Minibinder variants against a DUF4364 family protein

The target is a DUF4364 family protein from Bacillota.

Target sequence: MIHDENTNNKLLVLFVLEKLEMPVSEDLLLEMCSIDNNWIPYLYCKQVINEIIQSGLATKISSQSSRTPLVSLTSDGRICLAHFYNDIPLSTQDEVKEFVKQHRINYRKKQEFISDYFKNNDGSYTVSLKIMEVTQTLIDLKLVVATRAIATSIAANWNEKAPEVYRMLYEQLVEN

Starting binder sequence: HDDDDDDRGRRFRLDIEAKLFPKGGKYDVKLDQILSKYDKDGKLRVASVPASFEIESIDQLLEVILELVKEMVNKL

Predicted structure:
Amino acid sequence: MIHDENTNNKLLVLFVLEKLEMPVSEDLLLEMCSIDNNWIPYLYCKQVINEIIQSGLATKISSQSSRTPLVSLTSDGRICLAHFYNDIPLSTQDEVKEFVKQHRINYRKKQEFISDYFKNNDGSYTVSLKIMEVTQTLIDLKLVVATRAIATSIAANWNEKAPEVYRMLYEQLVEN
Amino acid sequence: HDDDDDDRGRRFRLDIEAKLFPKGGKYDVKLDQILSKYDKDGKLRVASVPASFEIESIDQLLEVILELVKEMVNKL
């Protein structure tokens, strides 16, 4: 049963999720597997995604930064993939690895750009600015400023500035 | 599948602590930042560049931080 063509499509989607190493929206997963690479016809890919969720190989998780649920592997999905990994053709495995490596930033969950501020005991304010990916903090910036007005202004501008900061760092540190 | 570990060697973390002291419509800034990244051999590399400078607006702070990050990257 698990070795028919529908099973092969399920294994491919599980493999893609494992190589991404992050939850992604269903729409992004459909785009990658069907539209960008034509590994699975669109309607079959949509059906497969629903089936791996219903069977407990993947699950939907809530994200504060996304309006739609994200899809993530479960432990059962990882076990299934590990047992049947060799049923995925090596050429297909190589295509997935290369595509994910080239396009990782476009398929990660949108970075969460977090800003807040707190009053310190001495009357100054600390502004906390973060860029996070799922569970990992990439940038943690703490600014101590004298007034609430300055703290509010910095926190309000973070959403505009943070994406450029992230892109510049990624280009310097990951792509060189 | 050996090349899959390149993603772990490219992960980074940037920690910045900055204090802004108002001075006549400008700000004196003392800044400490630490950039860490794993190299291709799996060793953690760290660069730290403390800086003191003056800015006229908060927008200039982020521009200076980015320039300092470029310098830290070159030292890794």

None of these binders has been made or tested, and all structures and binding effects are computed predictions.

Variant 1. Should H1G be adopted, the target is predicted to be held about as tightly as by the reference (the best design so far, here the starting binder). Neither His1 nor Gly1, at the tip of the binder's N-terminal loop, makes steady contact with the target. The binder's Arg11 gains some packing against target Gln136, to no evident benefit. The mutation is not kept.

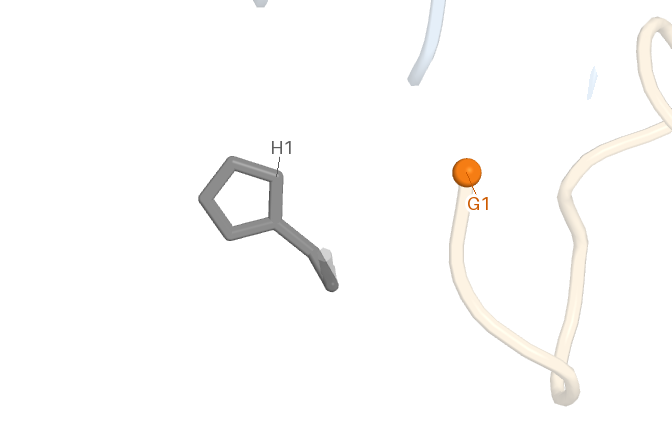
H1G, with the old binder laid onto the new pose, the old side chain gray and the new one orange; target residues, blue in these close-ups, are too distant to be drawn here. Dashes in these pictures mark polar contacts in a single prediction; the text follows the consensus of the predictions, so the two can differ.

Variant 2. Our model suggests that L14E greatly hinders recognition of the target. Leu14 lies in the binder's first strand, where its backbone hydrogen-bonds to Leu138 and Asp140 of a target strand and its side chain rests on Leu169 of a target helix. With glutamate, the complex cannot be modelled reliably. The likely cause is the cost of burying a charge against a hydrophobic surface. Leu14 stays.

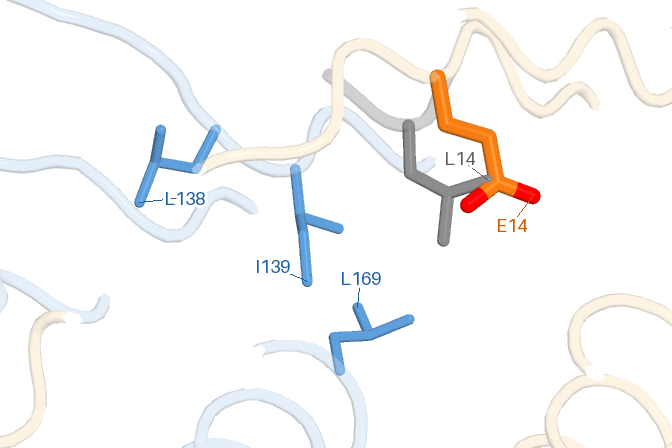
L14E laid onto the earlier design's pose, with target Leu138, Ile139 and Leu169.

Variant 3. With F12M in place, the binder is predicted to underperform the reference by a wide margin. Phe12, also in the first strand, lies against target Tyr166, Leu169 and Leu173, and the variant has no dependable binding position. Methionine is hydrophobic too, so this patch probably needs the breadth and rigidity of a ring. The mutation is dropped.

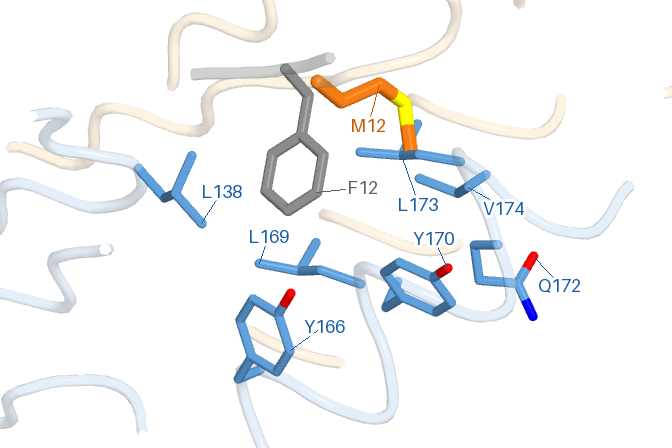
F12M laid onto the earlier design's pose, with target residues including Tyr166, Leu169 and Leu173.

Variant 4. Engineered into the reference, the I16N mutation is predicted to loosen binding. Asn16 keeps the backbone hydrogen bonds that Ile16 makes to target Asp140 and Lys142, and it still touches target Leu141. However, the binder shifts, and its Pro22 leaves target Ala146 while its Arg11 gains packing on target Gln136. A polar amide is presumably a poorer partner for leucine than isoleucine is, and asparagine also favors strands less. Ile16 is retained.

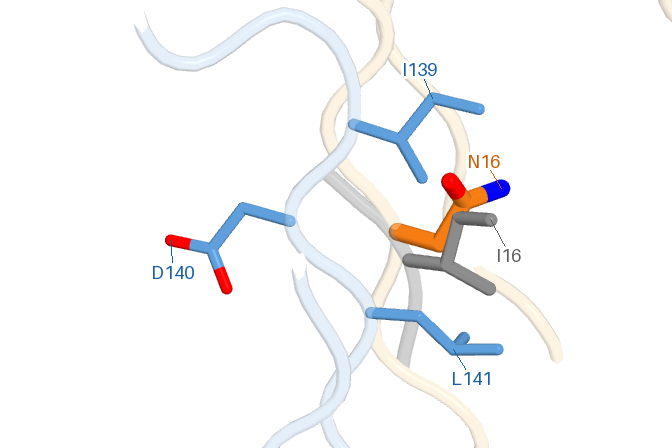
I16N beside target Ile139, Asp140 and Leu141.

Variant 5. Relative to the reference, I16W, E17Y and K37W together greatly weaken the predicted association. In the reference, Ile16 pairs with the target strand and covers its Leu141, Glu17 only grazes target Lys142, and Lys37, in the binder's second strand, hydrogen-bonds to the backbone of target Leu173. No trustworthy complex emerges with the three aromatics. Tryptophan may be too bulky at position 16, but the effects cannot be separated, and none of the mutations is kept.

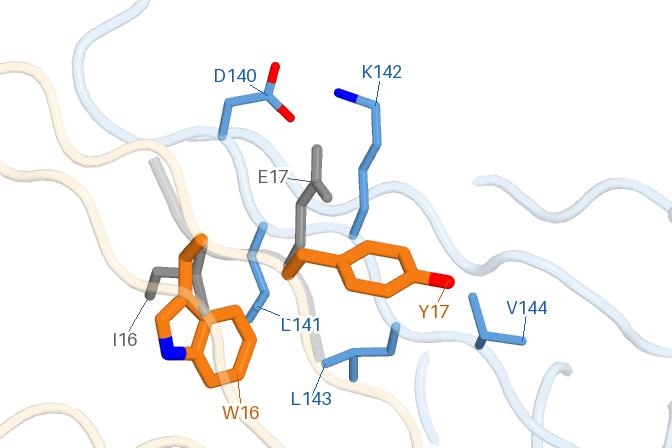
I16W and E17Y laid onto the earlier design's pose, with target Asp140 through Val144.

Variant 6. If L14K is made, binding is predicted to be far poorer. As with glutamate, the model cannot place the binder with any certainty once Leu14 no longer covers target Leu169. Since both charges fare badly, the problem appears to be charge itself in a hydrophobic site, whatever its sign. The reference is unchanged.

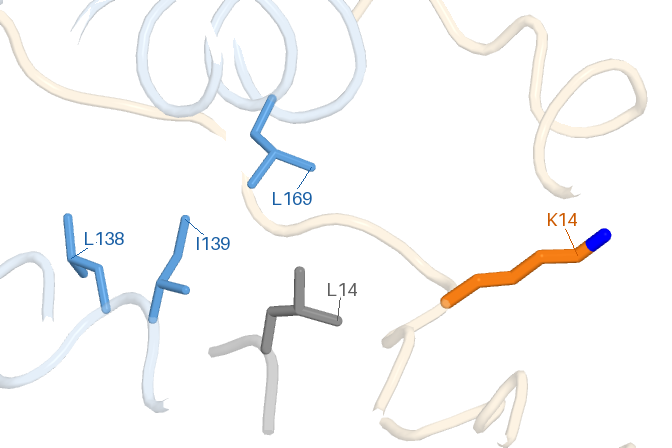
L14K laid onto the earlier design's pose, with target Leu138, Ile139 and Leu169.

Variant 7. Should A18Y be adopted, the target is expected to be held much more weakly. Ala18 continues the binder's strand pairing, with backbone hydrogen bonds to target Lys142 and Val144, and the tyrosine variant finds no reliable fit. These bonds need the two strands to lie close together, which a large ring may prevent. Ala18 stays.

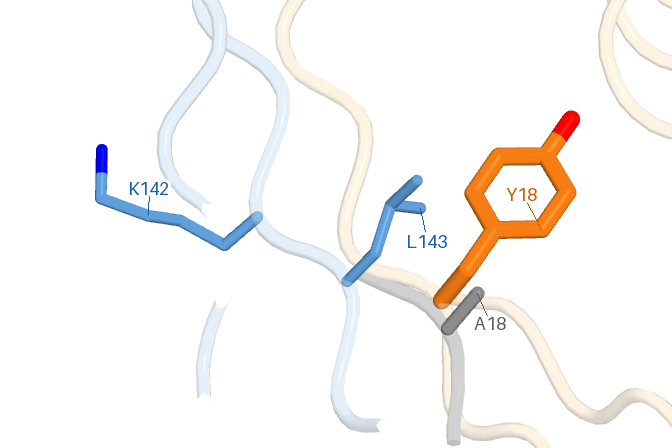
A18Y beside target Lys142 and Leu143.

Variant 8. Our model suggests that R13S, L14M and K37Y together severely hinder recognition of the target. Arg13 normally lies against target Thr137 and forms a salt bridge with target Asp140, which serine cannot do. The other mutations replace the leucine covering target Leu169 and the lysine bonded to the backbone of target Leu173. The resulting complex is too uncertain to interpret, so no single mutation can be blamed. All are dropped.

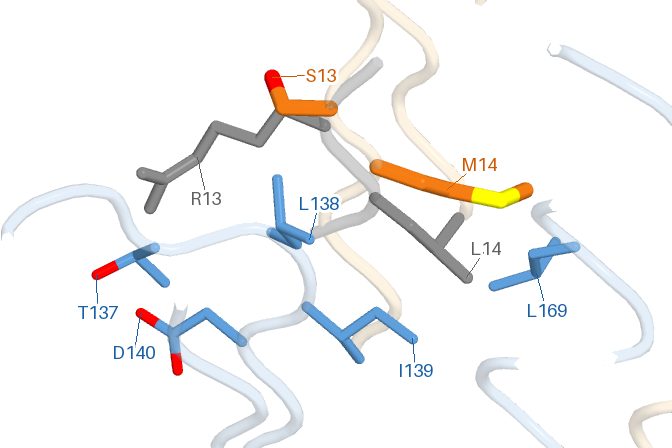
L14M and R13S laid onto the earlier design's pose, with target Thr137 through Asp140 and Leu169.

Variant 9. With A18E in place, the binder is predicted to fall far short of the reference. The model no longer gives a convincing arrangement for the strand that Ala18 helps pair with target Lys142 and Val144. Glutamate and tyrosine differ in chemistry but are both larger than alanine, which suggests that space is tight here. Burying a charge may add to the cost. The mutation is not kept.

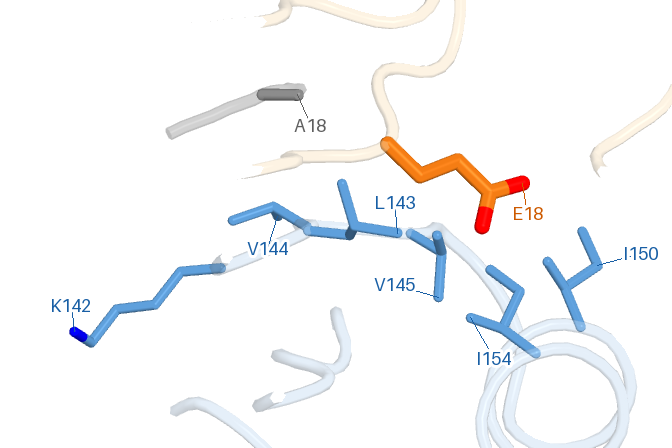
A18E laid onto the earlier design's pose, with target Lys142 through Val145, Ile150 and Ile154.

Variant 10. Engineered into the reference, K19Q, L61F and L66W are predicted to loosen binding. Gln19 keeps the first strand's contact with target Val144. In the binder's helix, Phe61 still meets target Leu143, while Trp66 reaches target Leu169 and Gln172 in place of the Met168 touched by Leu66. The binder moves, bringing its Arg13 and Asp15 up to target Arg78, the former as a like charge and the latter in a salt bridge. Its Tyr27 and Ile58 lose target Ile150 and Ile154, respectively. The larger helix side chains may be levering that hydrophobic region apart, though neither is tested alone. The set is dropped.

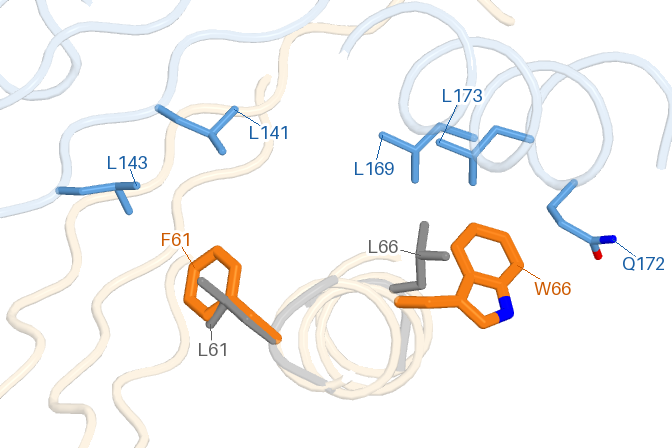
L66W and L61F, with the old binder laid onto the new pose, near target Leu141, Leu143, Leu169, Gln172 and Leu173.

Variant 11. Relative to the reference, D6E strengthens the predicted association. Position 6 is in the binder's N-terminal loop and has no steady target contact as either aspartate or glutamate. The binder settles differently, and its neighboring Asp7 gains a salt bridge with target Lys109. Any benefit of the longer side chain seems indirect, and the contacts do not fully explain it. This variant becomes the reference.

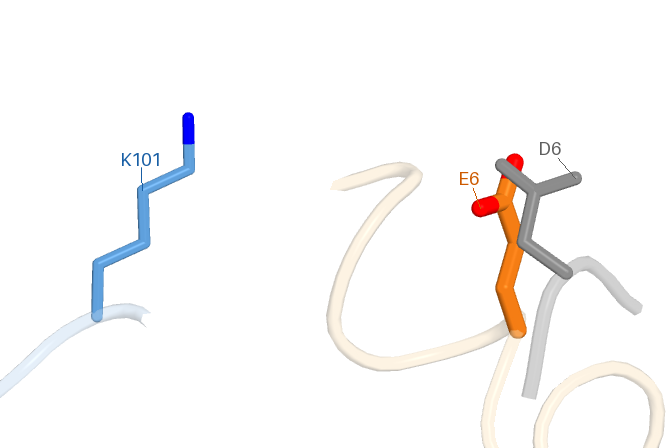
D6E near target Lys101.

Variant 12. If R11Q, R13Y and L14M are made, binding is likely to be far poorer. Arg11, in the binder's loop, hydrogen-bonds to and rests against target Gln136, although it sits near the like charge of target Lys109. Arg13 supplies the salt bridge to target Asp140, and Leu14 covers target Leu169. With all three replaced, no credible complex is found. Like variant 8, this one both removes Arg13 and introduces Met14, so either or both could be responsible. None of the mutations is kept.

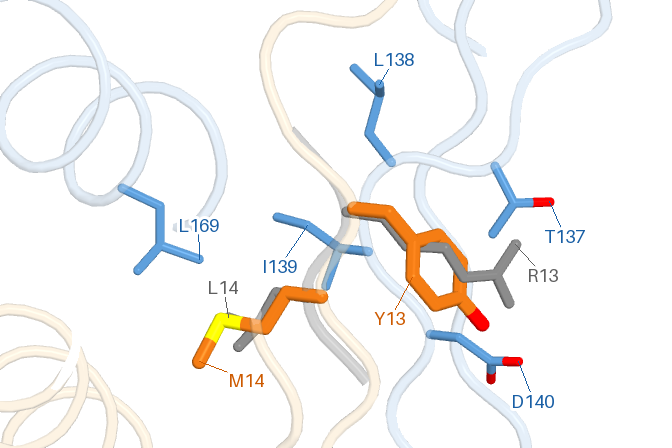
L14M and R13Y laid onto the earlier design's pose, with target Thr137 through Asp140 and Leu169.

Variant 13. Should V69Y be adopted, the target is predicted to be held much more weakly. Val69, in the binder's helix, sits against target Leu169. Tyr69 keeps that contact, hydrogen-bonds to the same residue's backbone and reaches target Gln172 and Leu173. Yet the binder is displaced: its Leu35 loses target Leu173, and its Asp7 loses the salt bridge to target Lys109. The ring probably acts as a wedge in a space suited to valine, so the added local contacts come at the expense of the overall fit. Val69 stays.

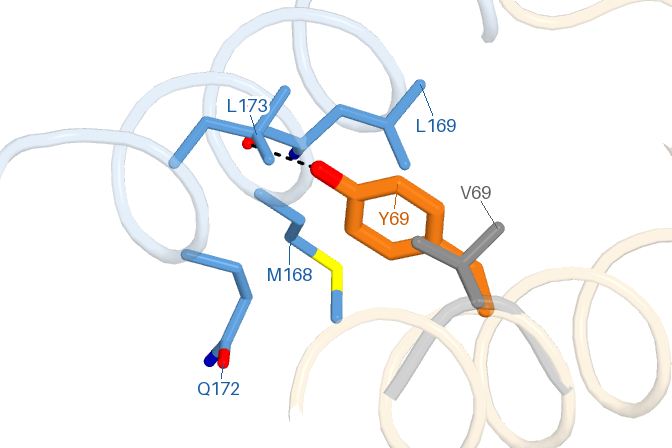
V69Y, with the old binder laid onto the new pose, near target Met168, Leu169, Gln172 and Leu173.

Variant 14. Our model suggests that L62Y enhances recognition of the target. Leu62, in the binder's helix, touches target Lys161 and Val165. Tyr62 keeps both and extends to target Leu141 and Trp158, and the binder's Ile65 also comes into contact with Leu141. The ring appears to fill spare room between the target's strand and helices. The salt bridge from binder Asp7 to target Lys109 disappears, suggesting that it is dispensable. L62Y joins D6E in the reference.

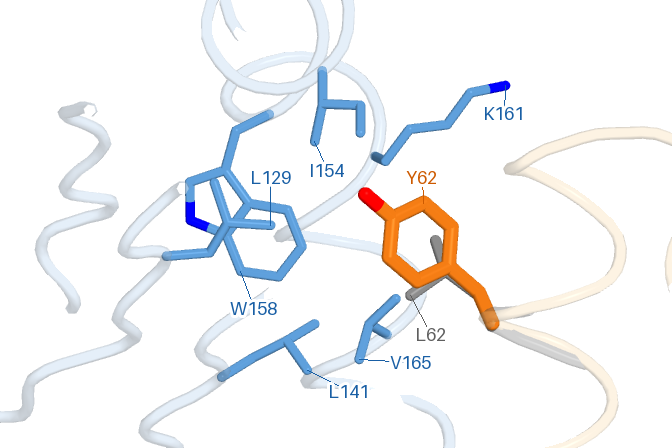
L62Y, with the old binder laid onto the new pose, among target residues including Leu141, Trp158, Lys161 and Val165.

Variant 15. With R13H in place, the binder is predicted to underperform the reference. His13 still lies against target Thr137 and adds a hydrogen bond to its backbone, but the salt bridge from Arg13 to target Asp140 is gone. Histidine is shorter and mostly uncharged, and its new bond apparently does not make up for the ion pair. The same loss may contribute in variants 8 and 12. Arg13 is retained.

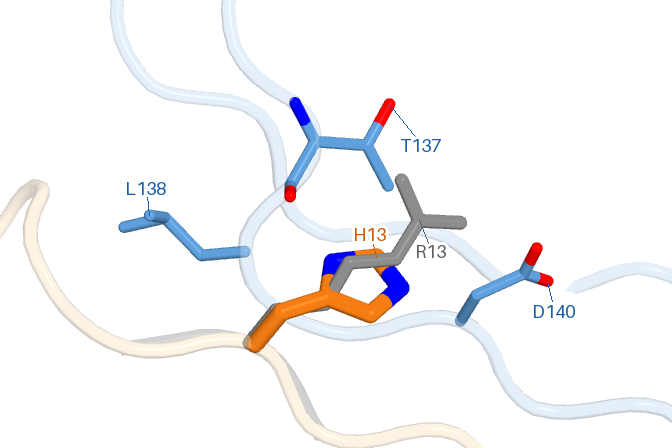
R13H beside target Thr137, Leu138 and Asp140.

Variant 16. Engineered into the reference, D2N, R8I and K70G are predicted to tighten binding. Positions 2 and 8, in the binder's N-terminal loop, have no steady target contact before or after. In the binder's helix, Lys70 rests against target Gln172, whereas Gly70 makes a backbone hydrogen bond to it. Removing the side chain may allow a closer approach, but the contacts do not show which mutation provides the gain. All three are carried forward.

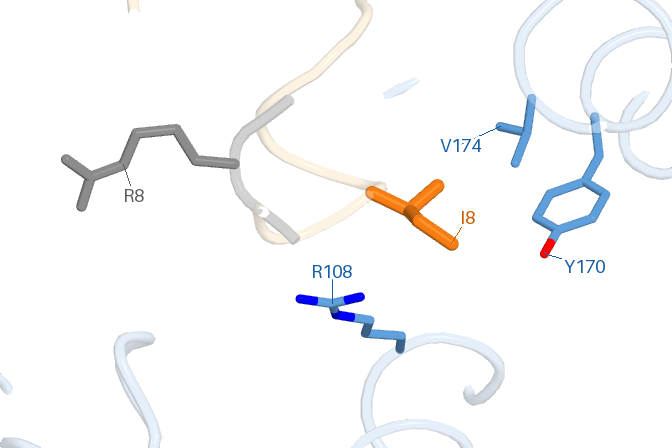
R8I, with the old binder laid onto the new pose, near target Arg108, Tyr170 and Val174.

Variant 17. Relative to the reference, D5I, D7R and I65M weaken the predicted association. In the binder's loop, Ile5 lacks the backbone hydrogen bond that Asp5 makes to target Arg108, and position 7 has no steady contact in either form. In the helix, Met65 touches target Leu141 as Ile65 does. Elsewhere, binder Phe12 loses target Leu138, Leu14 loses target Leu169, and Lys37 loses its bond to the backbone of target Leu173. This slackening of the interface plausibly explains the result, though it cannot be traced to one mutation. The set is dropped.

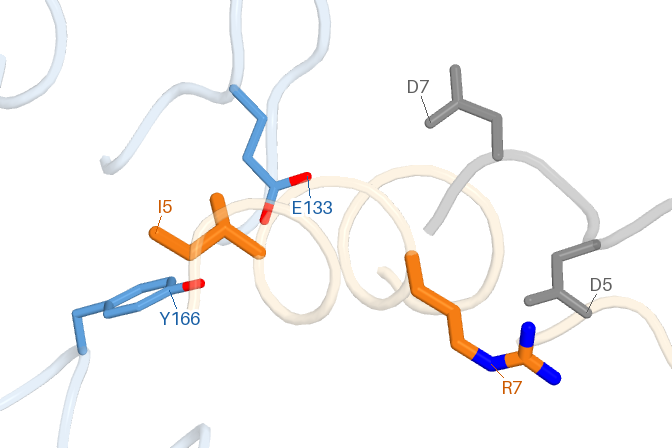
D5I and D7R, with the old binder laid onto the new pose, near target Glu133 and Tyr166.

The best design overall is variant 16, which carries D2N, D6E, R8I, L62Y and K70G. It is predicted to bind far better than the starting binder, and its interface is modelled with confidence.

Final binder sequence: HNDDDEDIGRRFRLDIEAKLFPKGGKYDVKLDQILSKYDKDGKLRVASVPASFEIESIDQLYEVILELVGEMVNKL

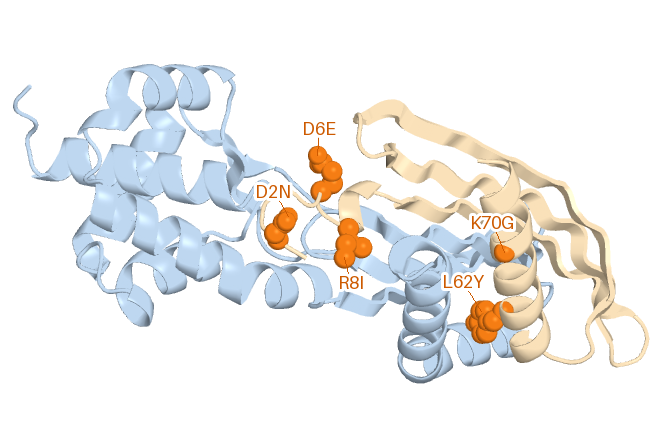
The whole final complex, with the target pale blue, the binder pale orange and the side chains that differ from the start as orange spheres.

Against this target, the predictions favor a binder strand that pairs with target Leu138 through Val144, using the backbones of binder residues 14, 16, 18 and 20. Along that strand they favor phenylalanine at 12 for the hydrophobic patch around target Leu173, arginine at 13 for target Asp140, leucine at 14 for target Leu169, isoleucine at 16 for target Leu141, and a residue as small as alanine at 18. They disfavor methionine at 12, histidine at 13, either charge at 14, a polar amide at 16, and larger side chains at 18.

On the binder's helix, the predictions favor hydrophobic side chains matched to the available room. Tyrosine suits position 62, where it reaches target Leu141, Trp158, Lys161 and Val165, while position 69, facing target Leu169, fares far better with compact valine than with tyrosine. Enlarging 61 and 66, and placing glycine at 70, are each tried only alongside other mutations, so the case against the former and for the latter is weaker. The N-terminal loop tolerates several mutations and favors glutamate at 6, but offers no clear contact rule. Above all, the predictions disfavor added bulk that gains local contacts while pulling the binder off the target's other hydrophobic surfaces.